# An antibody Fv against an AMIN domain-containing protein

The target was an AMIN domain-containing protein from Bdellovibrionota.

Target sequence: MRIRANGPSLAIMLVIGLTVTAEANITADKVHTVDTKKTNAYIDDGLFVGGDQAVDDVIVRGVRRAPNPGYERIVIDLEGNRNGEPLAIPRPPFYQVAVTPEEKRIVFTIWGKPKLDFDSRKVVALFKKSKIVKNIQLFPRLDEDTWIMVLELKGSTPVEVFELTNPVRIISDIRTDKVKN

Starting Fv, numbered sequentially along each chain: VH: EVQLVESGGDLVKPGGSLKLSCAASGFTFSKYWMSWVRQTPDKRLEWVATIIGDGSLIYYPDTVKGRFTISRDNAKNTLYLQMSSLKSEDTAMYYCTRKHKHRRRPTGALDYWGQGTSVTVSS VL: NIMMTQSPSSLAVSAGEKVTMNCKSSQSLLAGSSQTNFLAWYQQKPGQSPKLLIYWASTRYSGVPDRFTGSGSGTDFTLTISSVQTEDLAVYYCHQTLDQKKLTFGGGTKLEIK

All structures and effects described here are plausible but untested predictions from a structural model.

## The target's strands around V107 and I148

The first mutant was VH W33F/L57I. W33 had rested against target T109, and L57 against target I148. Predicted binding was far weaker, and the starting design remained the running best. The model could not place the mutant reliably, so no contacts explained why such conservative edits cost so much.

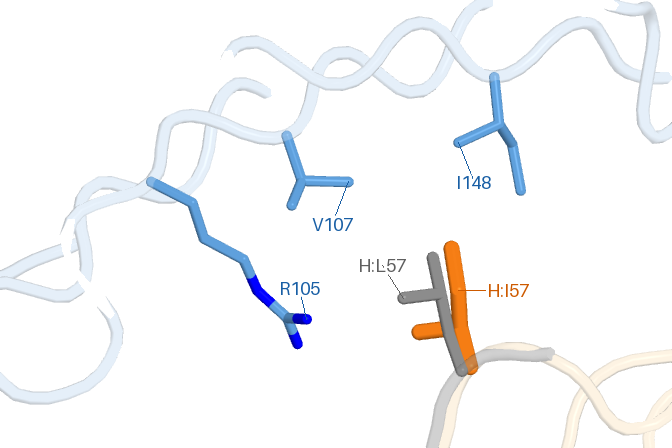
VH L57I laid onto the starting pose near target R105, V107 and I148, with the old side chain gray, the new one orange and target residues blue. Here and below, any dashes link polar atoms that lie close in one sampled model; some don't hold up in repeat predictions, and the text doesn't count them.

VH W33L was next paired with VL K101F. Both old residues met target T109, the lysine through a hydrogen bond. The pair was predicted to boost binding and became the running best. L33 lay against target L142, while F101 covered T109. Leucine and phenylalanine plausibly suited this largely nonpolar surface, though neither edit was tested alone.

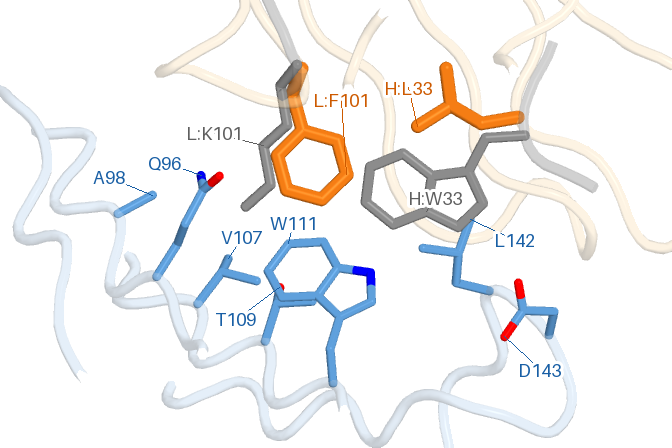
VL K101F and VH W33L among target residues including V107, T109 and L142.

VH Y59H replaced a tyrosine that only grazed target R105 and V107. It was predicted to be harmless but no help, and was not kept. Histidine made no lasting contact, and VH L57 shifted from target I148 to R105. The tyrosine had probably contributed little.

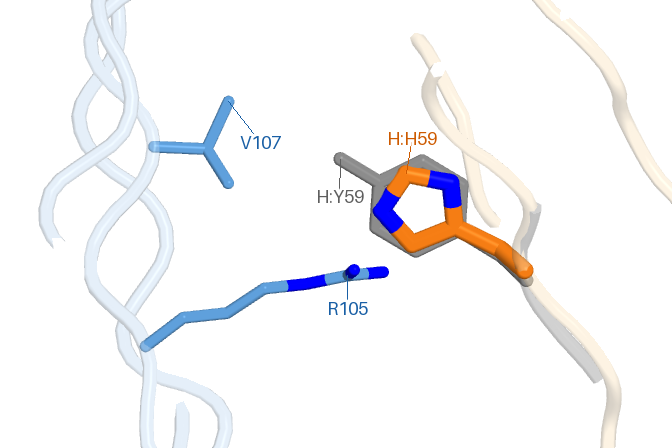
VH Y59H beside target R105 and V107.

## The F94 and W111 patch and its surroundings

In VH G53Y/VL F38W, the glycine had skimmed target R141 and L142, and the phenylalanine had leaned on target Q53 and F94. Predicted binding was about the same, so the running best stood. Y53 reached target T146 and W38 kept the old partners, but VH D54 lost a hydrogen bond to the target R141 backbone. The larger rings seemed to fit without adding any net benefit.

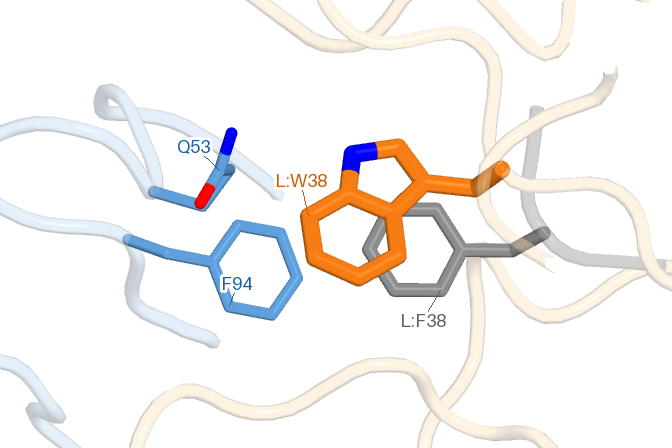
VL F38W next to target Q53 and F94.

VH L57I returned alongside VL D99A. L57 had been touching target I148 and V150, and D99 target L47. The pair was predicted to leave binding essentially unchanged and was set aside. I57 retained I148, A99 only brushed L47 and Q96, and VH R104 gained a salt bridge to target D57. Isoleucine was thus tolerable here, casting suspicion on W33F in the first mutant, although the backgrounds differed.

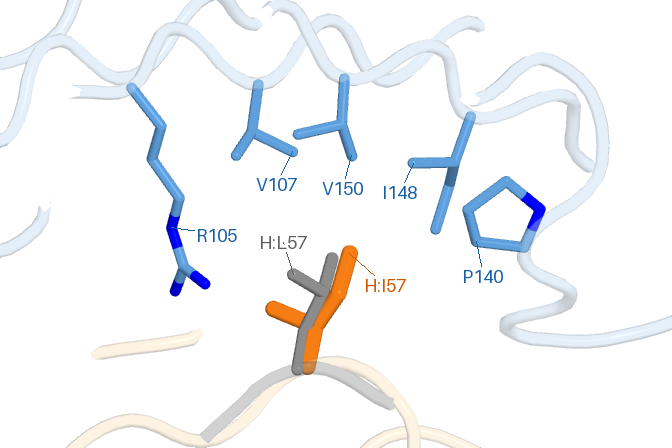
VH L57I near target R105, V107, P140, I148 and V150.

VH P106I changed the CDR-H3 proline that sat on target F94 and W111. No real change in binding was predicted, and proline stayed. Isoleucine covered the same rings and made a backbone hydrogen bond to target Q53, while VL Q100 lost its bond to target Q96. Either nonpolar side chain apparently served this aromatic patch.

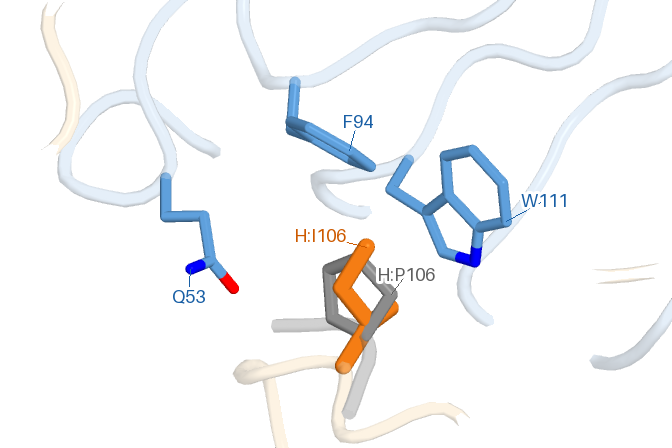
VH P106I with target Q53, F94 and W111.

VL Q35K altered a CDR-L1 residue with no stable target contact. The edit was predicted to be helpful and joined the running best. The lysine made no steady contact either, although the VL L98 backbone regained a hydrogen bond to target Q96. The contacts did not clearly explain the gain; an effect on loop shape or overall charge was possible.

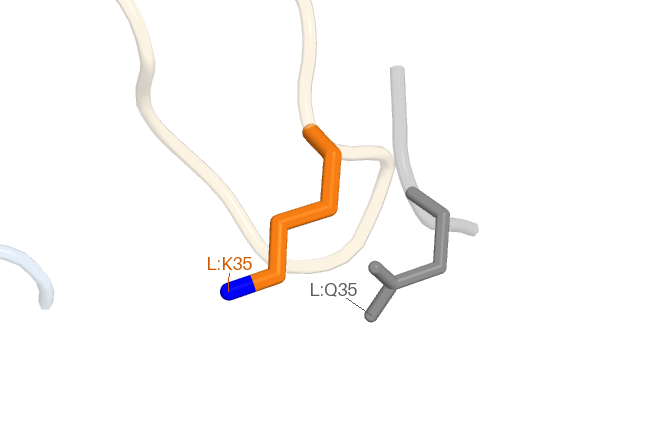
VL Q35K, with no target residue close enough to be drawn.

The next mutant was VH R103N/VL Q100I. R103 had formed salt bridges with target D56 and D57 and a backbone hydrogen bond with G112, while Q100 lay against target W111. Together the edits were predicted to diminish binding, and they were discarded. I100 stayed on W111, but N103 lost hold of the target, and new salt bridges from VH K101 to target D143 and D145 did not compensate. Removing a positive charge beside the aspartates was the likely cost.

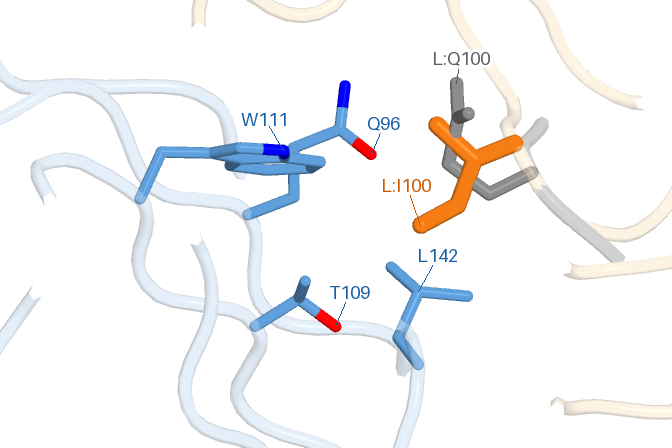
VL Q100I among target Q96, T109, W111 and L142.

VL Q100I was then combined with VL S33G. The glutamine had contacted target W111, and the serine had hydrogen-bonded to target R91 and the G51 backbone. Predicted binding was stronger, making this the running best. I100 again met W111, the G33 backbone bonded to target G51 and Q53, and the VL A31 backbone also reached Q53. Glycine may have let CDR-L1 settle closer, though the credit could not be divided. The result also pointed to R103N as the liability in the previous mutant.

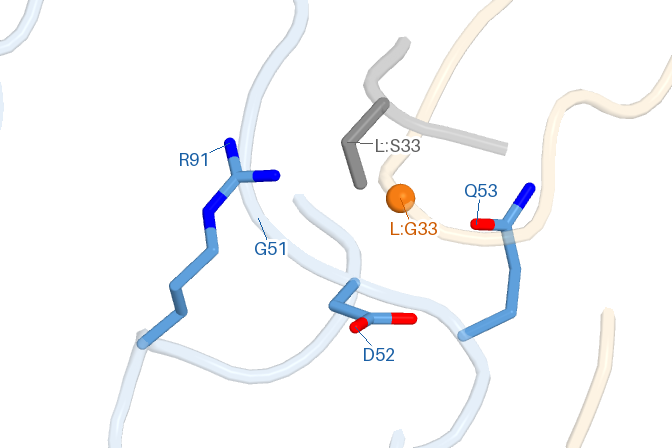
VL S33G beside target G51, D52, Q53 and R91.

## The R141 loop and the V31 and V49 patch

VH S56I/VL T36Y replaced a serine at the fringe of target Q137, P140 and R141, and a threonine hydrogen-bonded to target Q53. The combination was predicted to be harmful and was dropped. I56 found target F139, but Y36 touched Q53 without the hydrogen bond, and VH D54 lost contacts with target P140 and R141. Added bulk seemed to have displaced more useful interactions.

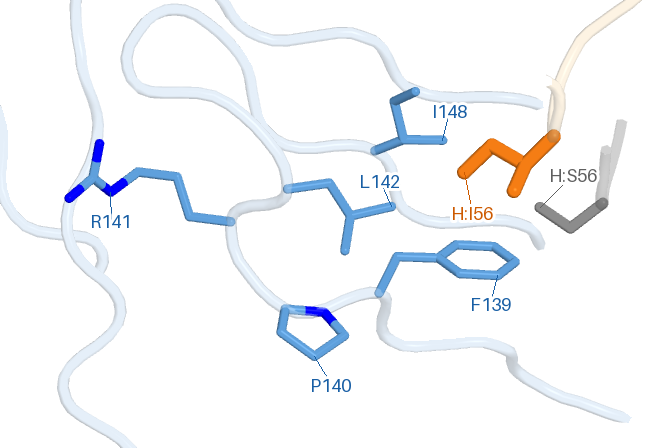
VH S56I near target F139, P140, R141, L142 and I148.

VH D54G came with VL L98F. D54 had nestled against target P140 and R141, bonding to the R141 backbone through both its side chain and its own backbone. L98 had covered target V31 and V49 and made a backbone hydrogen bond to Q96. Weaker binding was predicted, and neither edit was kept. G54 retained only the bond between backbones. F98 preserved the leucine's contacts, but VL I2 and Q27 left V31, and VL A31 lost its bond to target Q53. Either edit could have been responsible.

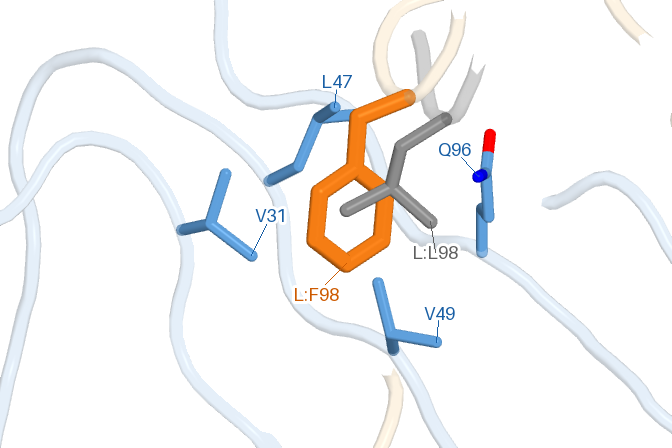
VL L98F with target V31, L47, V49 and Q96.

VL L98P changed that same leucine over target V31 and V49, this time alone. It was predicted to diminish binding, so leucine stayed. Proline kept V31 and the Q96 bond but no longer reached V49, and VL I2, Q27 and A31 lost the same contacts as before. Leucine's shape probably helped seat this side of VL in a way neither ring matched.

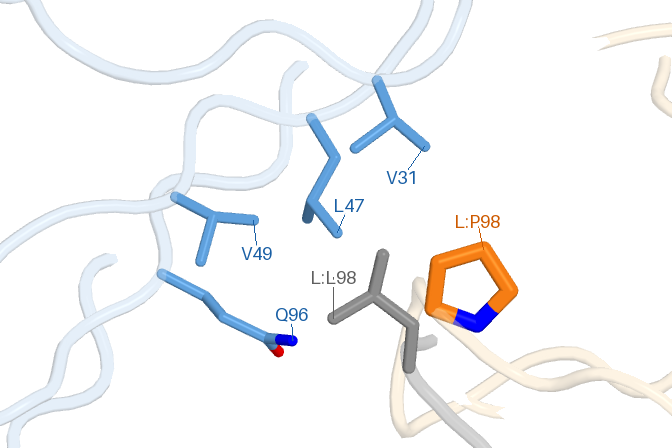
VL L98P with target V31, L47, V49 and Q96.

## The E144 and G51 loops

VH K31F removed a lysine that formed a salt bridge with target E144. The swap was predicted to be neutral and was not carried forward. Phenylalanine lay against E144, and VH R104 gained contact with target K113 and D145. The salt bridge therefore looked dispensable.

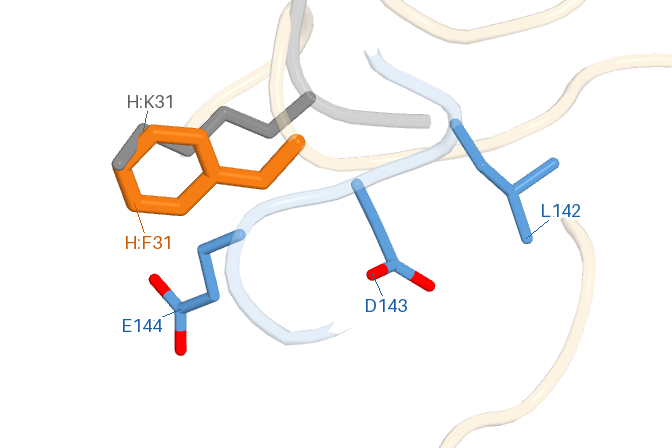
VH K31F near target L142, D143 and E144.

In VH K31L/VL G33K, the lysine had again been paired with target E144, and the glycine backbone with target G51 and Q53. Predicted binding was much weaker, and the running best held. L31 only grazed target L142 and D143. K33 pressed its positive charge against target R91, while VL A31 and S34 lost hydrogen bonds to the target's D52–Q53 stretch. Since losing VH K31 had been tolerated, repulsion and crowding from G33K were the likelier cause, though that edit was not isolated.

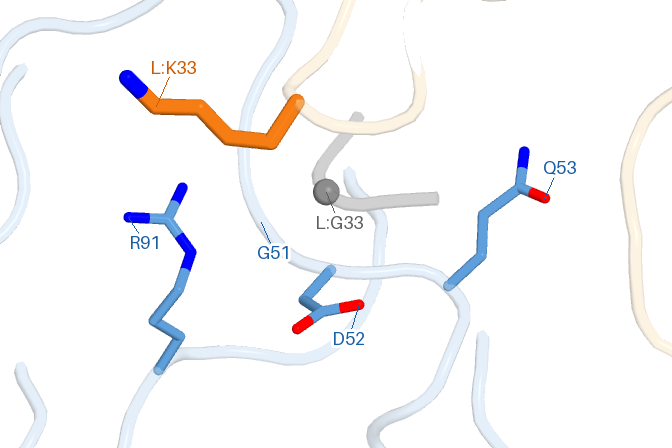
VL G33K beside target G51, D52, Q53 and R91.

## The whole interface

The best design carried VH W33L and VL S33G/Q35K/Q100I/K101F. Its predicted binding was far stronger than that of the start, with a confidently modelled interface.

Final Fv: VH: EVQLVESGGDLVKPGGSLKLSCAASGFTFSKYLMSWVRQTPDKRLEWVATIIGDGSLIYYPDTVKGRFTISRDNAKNTLYLQMSSLKSEDTAMYYCTRKHKHRRRPTGALDYWGQGTSVTVSS VL: NIMMTQSPSSLAVSAGEKVTMNCKSSQSLLAGGSKTNFLAWYQQKPGQSPKLLIYWASTRYSGVPDRFTGSGSGTDFTLTISSVQTEDLAVYYCHQTLDIFKLTFGGGTKLEIK

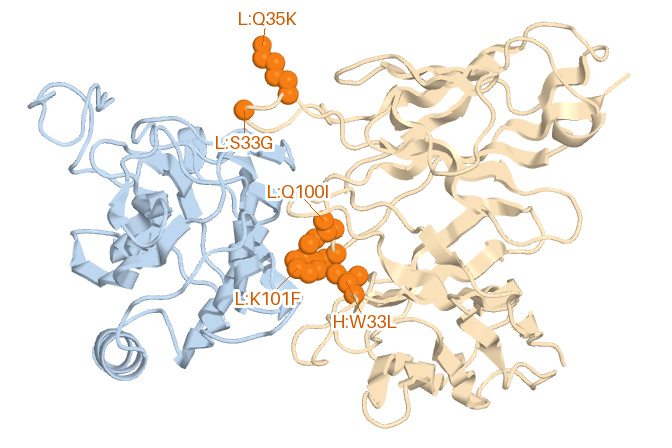
The final complex, with the target pale blue, the binder pale orange and side chains that differ from the start as orange spheres.

The predictions favored nonpolar side chains across the target's strands and adjoining loops: VH L33 on L142, VL F101 on V107, VL I100 on W111, and VL L98 on V31 and V49. Proline or isoleucine at VH 106 suited target F94 and W111.

Around that core, they favored polar contacts. VH D54 held the target R141 backbone, and a CDR-H3 arginine met target D56 and D57, a role filled by R104 in the final model. VL G33, S34 and T36 hydrogen-bonded along target G51–Q53. Lysine was preferred to glutamine at VL 35, for unclear reasons.

The predictions argued against proline at VL 98. With less certainty, because the edits came in pairs, they also disfavored lysine at VL 33 beside target R91, phenylalanine at VH 33 or VL 98, loss of the VH D54 or R103 side chain, and added bulk at VH 56 and VL 36.